Designing a nanobody against TusC/DsrF

The target is the sulfur relay protein TusC/DsrF from Tolumonas. Its site combines strands, helices and loops, with both hydrophobic and polar side chains.

Target sequence: MNQIAFIFRQPPYGNACGREGLDALLATSAYSENLAAFFMDDGVYQLLSHQQPTGILAKDHSAMFRLCALYDIEHLYVSEKALIERNIDPTQLLMPVIVLTADAFYHMLSAYPVKLMF

Starting nanobody, numbered sequentially along the chain: QVQLVESGGGPVEAGGSLRLSCAASGRTESIYLLAWFRQAPGKEREFLSVLIEEDNFPSIADSVKGRFTMSRDPAKITVYLQMNGLKPEDTAVYYCAAVTSRETVSDNKASSYSDWGQGTQVTVSS

Every structure here is a model, and every verdict on binding is a prediction drawn from it, not a measurement. Each step alters the template, meaning the best design so far. Changes always refer to the nanobody, which begins without a reliable pose on the target.

Do R102T and D107L, both in CDR3, raise predicted binding? They don't; they lower it. Two charges disappear, but neither design docks convincingly, so contacts cannot tell us why.

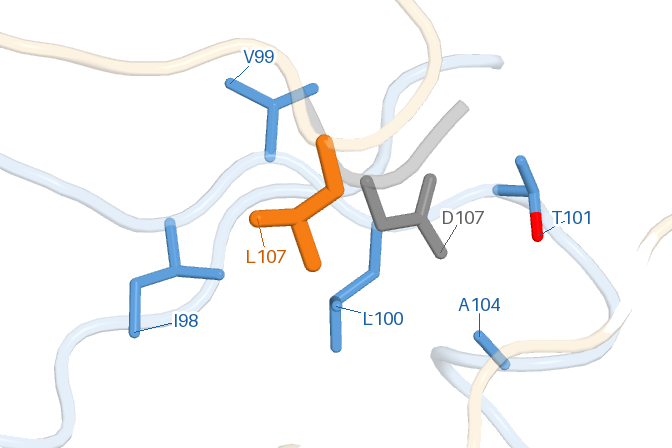
D107L near target Ile98 to Thr101 and Ala104, with the old side chain gray, the new one orange and target residues blue. The close-ups each come from a single predicted structure, whose polar contacts are dashed; a bond that most other predictions lack is treated as absent in the text.

Where does D55Y, in CDR2, stand in predicted binding? Behind the template. An aromatic ring replaces a small acid, again without a trustworthy pose to interpret.

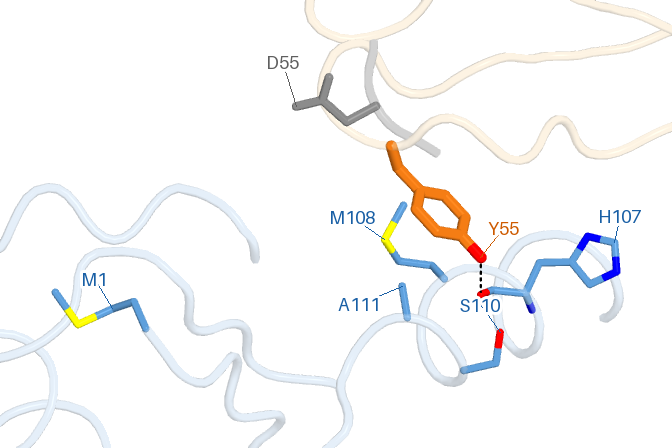
D55Y near target Met1, His107, Met108, Ser110 and Ala111.

Is S101N, in CDR3, expected to enhance affinity, leave it alone or harm it? To harm it. The side chain grows and stays polar, and the placement remains uncertain.

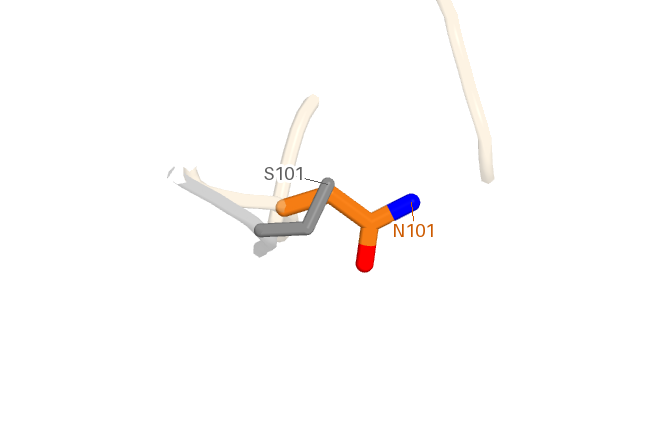
S101N, with no target residue close enough to draw.

Are E54S and P58I, both in CDR2, a predicted improvement? Yes, and they become the template. A credible pose emerges, in which Ser54 rests against target His75 and hydrogen-bonds to its backbone and to target Tyr77. Ile58 makes no lasting contact. A small hydroxyl may fit where glutamate could not, or losing proline may free the loop; we cannot separate the two.

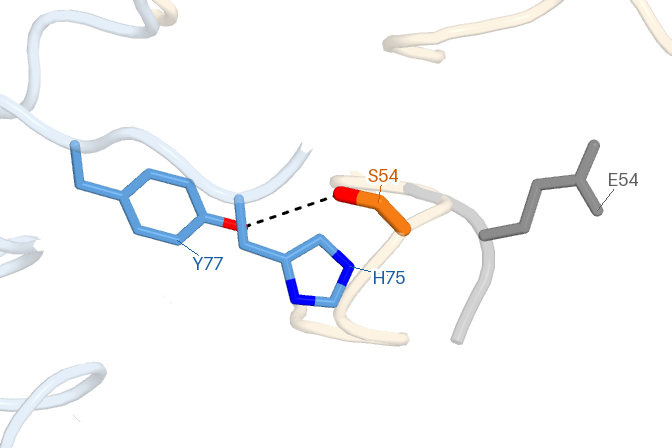
E54S beside target His75 and Tyr77, with the old binder laid onto the new pose.

What should we expect V105L, in CDR3, to do to binding? Probably weaken it greatly. Val105 pairs its backbone with target Val97 and Val99 and leans on target Ile98. With leucine, the pose becomes unreliable. Valine's compact, beta-branched shape likely suits this strand-like pairing better.

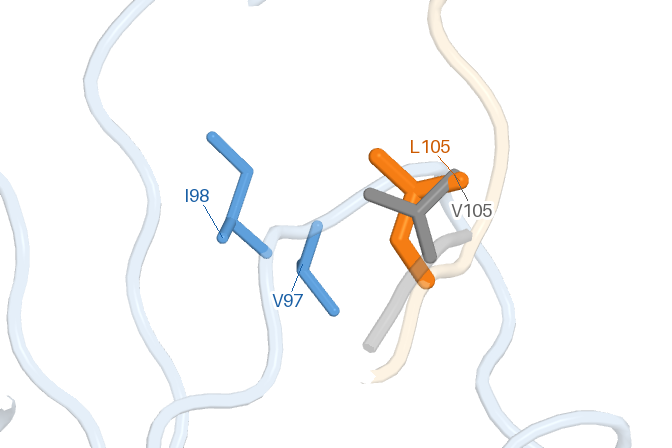
V105L beside target Val97 and Ile98.

How do I52K and D55G, in CDR2, affect the modelled bound state? They destabilise it severely. Ile52 and Asp55 both touch target Met108, while Asp55 also lies against target Tyr77 and hydrogen-bonds to it and to Tyr112. The variant has no dependable pose. Putting charge on a hydrophobic patch or deleting those bonds could each be responsible.

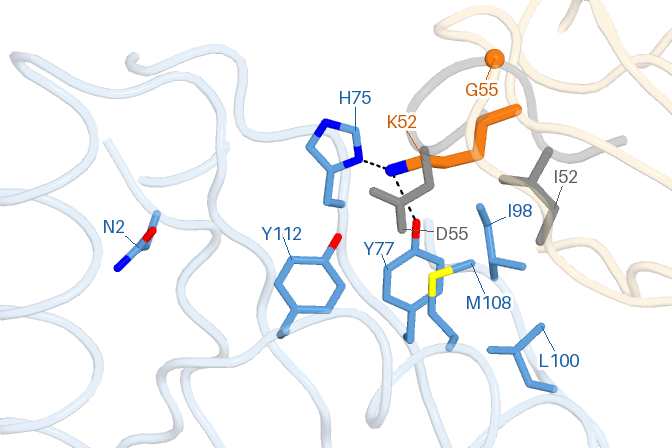
I52K and D55G among target His75, Tyr77, Ile98, Met108 and Tyr112.

Do Y32F in CDR1 and T104R in CDR3 raise predicted binding? No, it falls sharply. In the template, Tyr32 contacts target Ile98 and hydrogen-bonds to the backbone of target Glu74. Thr104 nestles against target Pro90 and Val97, bonding to the backbone of Met95 and Val97. Both hydroxyls go, and so does the convincing pose, with neither change isolated.

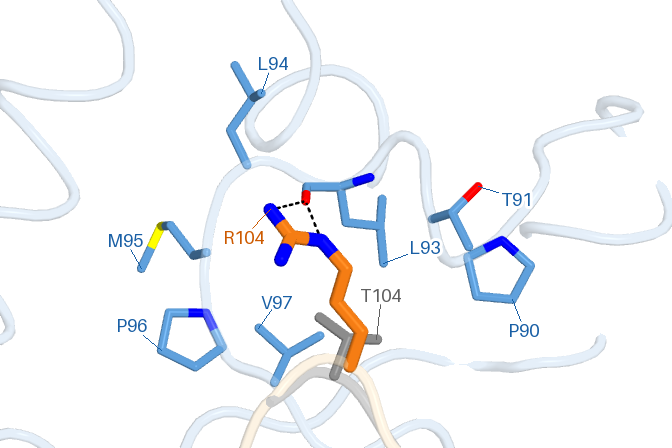
T104R near target Pro90, Met95, Pro96 and Val97.

Where do T104K and N108S, in CDR3, leave predicted binding? Far behind the template, with no reliable docking. Asn108 only grazes target Glu80 and Thr101, so suspicion falls on losing the close fit of Thr104. Long, positive side chains seem ill suited there, although both were tested alongside another change.

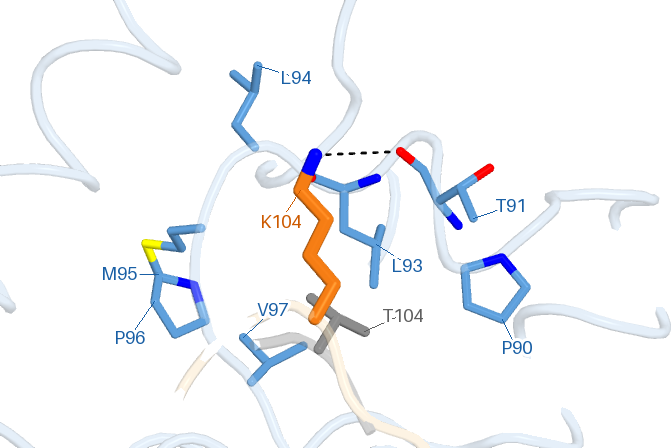
T104K near target Pro90, Met95, Pro96 and Val97.

How should we classify the predicted effect of L33F, in CDR1? As detrimental. Leu33 just brushes target Ile98, and with phenylalanine the pose is no longer secure. That light contact explains little, though a ring may be too bulky.

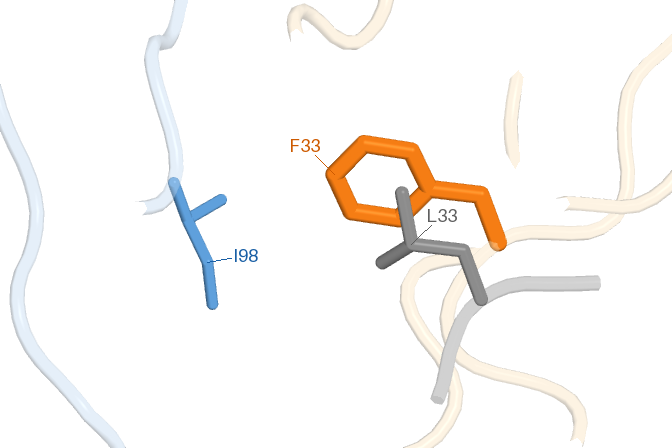
L33F beside target Ile98.

Are I52R in CDR2 and V105I in CDR3 a predicted improvement? No, they are a large setback. Ile52 sits against target Met108 and Val105 against target Ile98, but the variant finds no credible placement. This echoes the earlier results with charge at 52 and extra bulk at 105, without showing which matters here.

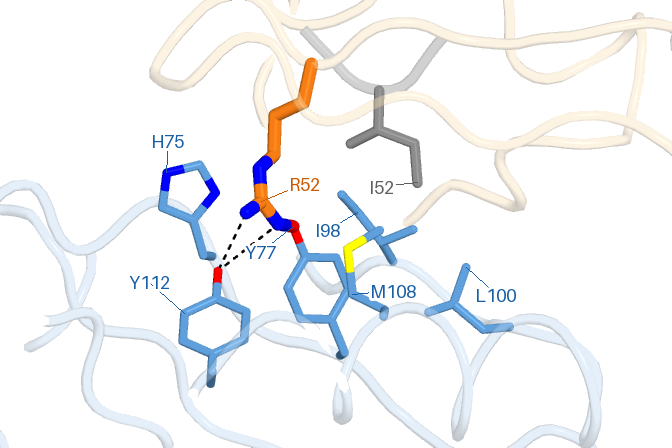
I52R among target Tyr77, Ile98, Leu100, Met108 and Tyr112.

What would we expect Y32R in CDR1, D55N in CDR2 and E103G in CDR3 to do to binding? Probably strengthen it, and all three enter the template. Arg32 trades tyrosine's contacts for a salt bridge and packing with target Glu74. Asn55 keeps only aspartate's hydrogen bond to target Tyr77. Gly103, like the glutamate before it, skims target Pro96 and Val97, while Ser54 loses its contacts. The new charge pair is a plausible contributor, but credit belongs to the group.

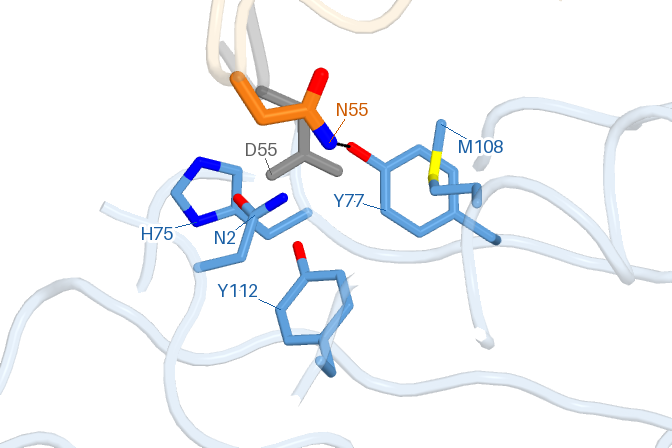
D55N among target Asn2, His75, Tyr77, Met108 and Tyr112.

What do R32Y in CDR1 and S59V in CDR2 do to the modelled bound state? They destabilise it. Tyr32 returns to target Ile98, giving up the Glu74 salt bridge. Val59 presses on target Ala104, which serine scarcely reached, while the binder's Phe57 loses that contact. Ser54 and Asn55 gain contacts with target His75, and Thr104 with target Pro90, yet these apparently fail to repay the losses.

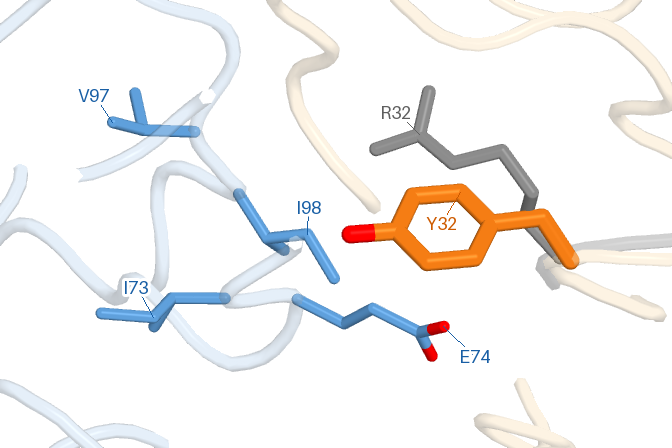
R32Y near target Ile73, Glu74, Val97 and Ile98.

Does N55L, in CDR2, raise predicted binding? It doesn't; it lowers it greatly. Leucine lies against target His75, Tyr77 and Met108, but cannot replace asparagine's hydrogen bond to Tyr77, and Phe57 again leaves target Ala104. Here a small polar partner appears to be worth more than added hydrophobic contact.

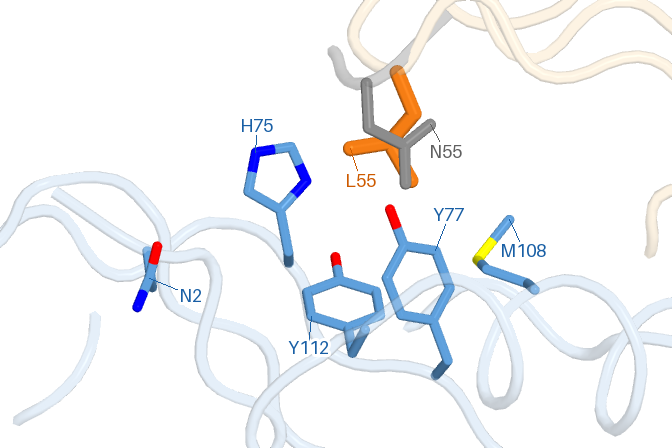
N55L among target His75, Tyr77, Met108 and Tyr112.

Where does L33Y, in CDR1, stand in predicted binding? Far behind the template. Tyrosine engages target Ile98 more fully than leucine, and Asn55 gains contact with target His75. However, Val105 loses its hold on Ile98, and Arg32 its packing against target Glu74. Together with L33F, this suggests that a ring here crowds its neighbours.

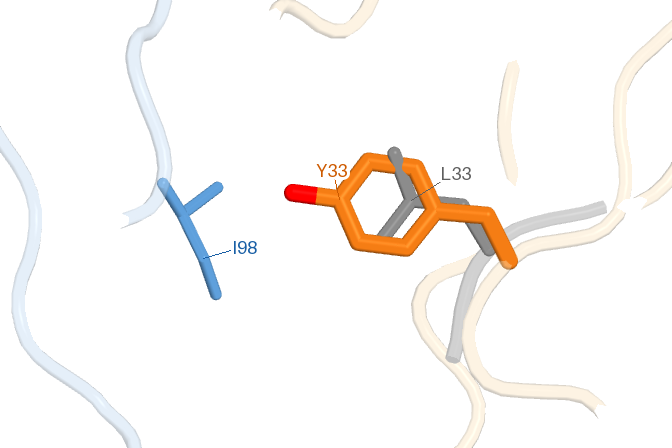
L33Y beside target Ile98.

Is D107I, in CDR3, enhancing, neutral or detrimental for predicted affinity? Enhancing, so it joins the template. Isoleucine keeps aspartate's backbone bond to target Val99 and its contact with Leu100, and adds Thr101. Ile52 now meets target Ile98, and Asn108 hydrogen-bonds to target Glu80. A beta-branched hydrophobe plausibly suits this strand better than an acid. The earlier D107L is no clean comparison, since it came with R102T and had no reliable pose.

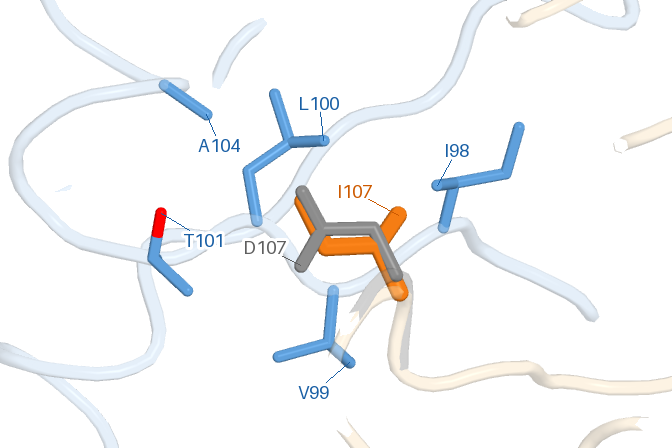
D107I beside target Ile98, Val99, Leu100, Thr101 and Ala104.

The best design overall therefore carries Y32R, E54S, D55N, P58I, E103G and D107I. It has a confidently modelled interface and is predicted to bind far better than the start.

Final sequence: QVQLVESGGGPVEAGGSLRLSCAASGRTESIRLLAWFRQAPGKEREFLSVLIESNNFISIADSVKGRFTMSRDPAKITVYLQMNGLKPEDTAVYYCAAVTSRGTVSINKASSYSDWGQGTQVTVSS

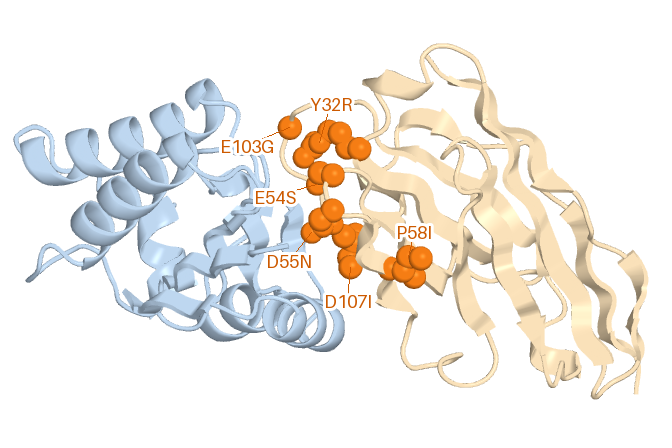
The final complex, with the target pale blue, the binder pale orange and side chains differing from the start as orange spheres.

So what does this target want? The predictions favor a CDR3 that pairs backbone to backbone with target Val97 and Val99, using beta-branched residues: Thr104, Val105 and Ile107. Beside them, Asn108 supplies a polar partner for target Glu80.

In CDR2, they favor hydrophobic Ile52 against target Ile98, small polar Asn55 bonding to target Tyr77, and aromatic Phe57 across target Ala104, His107 and Met108. Framework Lys65 forms a salt bridge with target Asp103, though the binder's like-charged Asp62 lies close by; none of positions 57, 62 and 65 was varied. Arg32 and Ser54 arrived in favorable steps, but neither shows a steady contact in the final model.

The predictions argue against rings at binder position 33, leucine at 55 and extra bulk at 105. Less certainly, because those changes came in pairs, they also discourage long positive side chains at 52 and 104.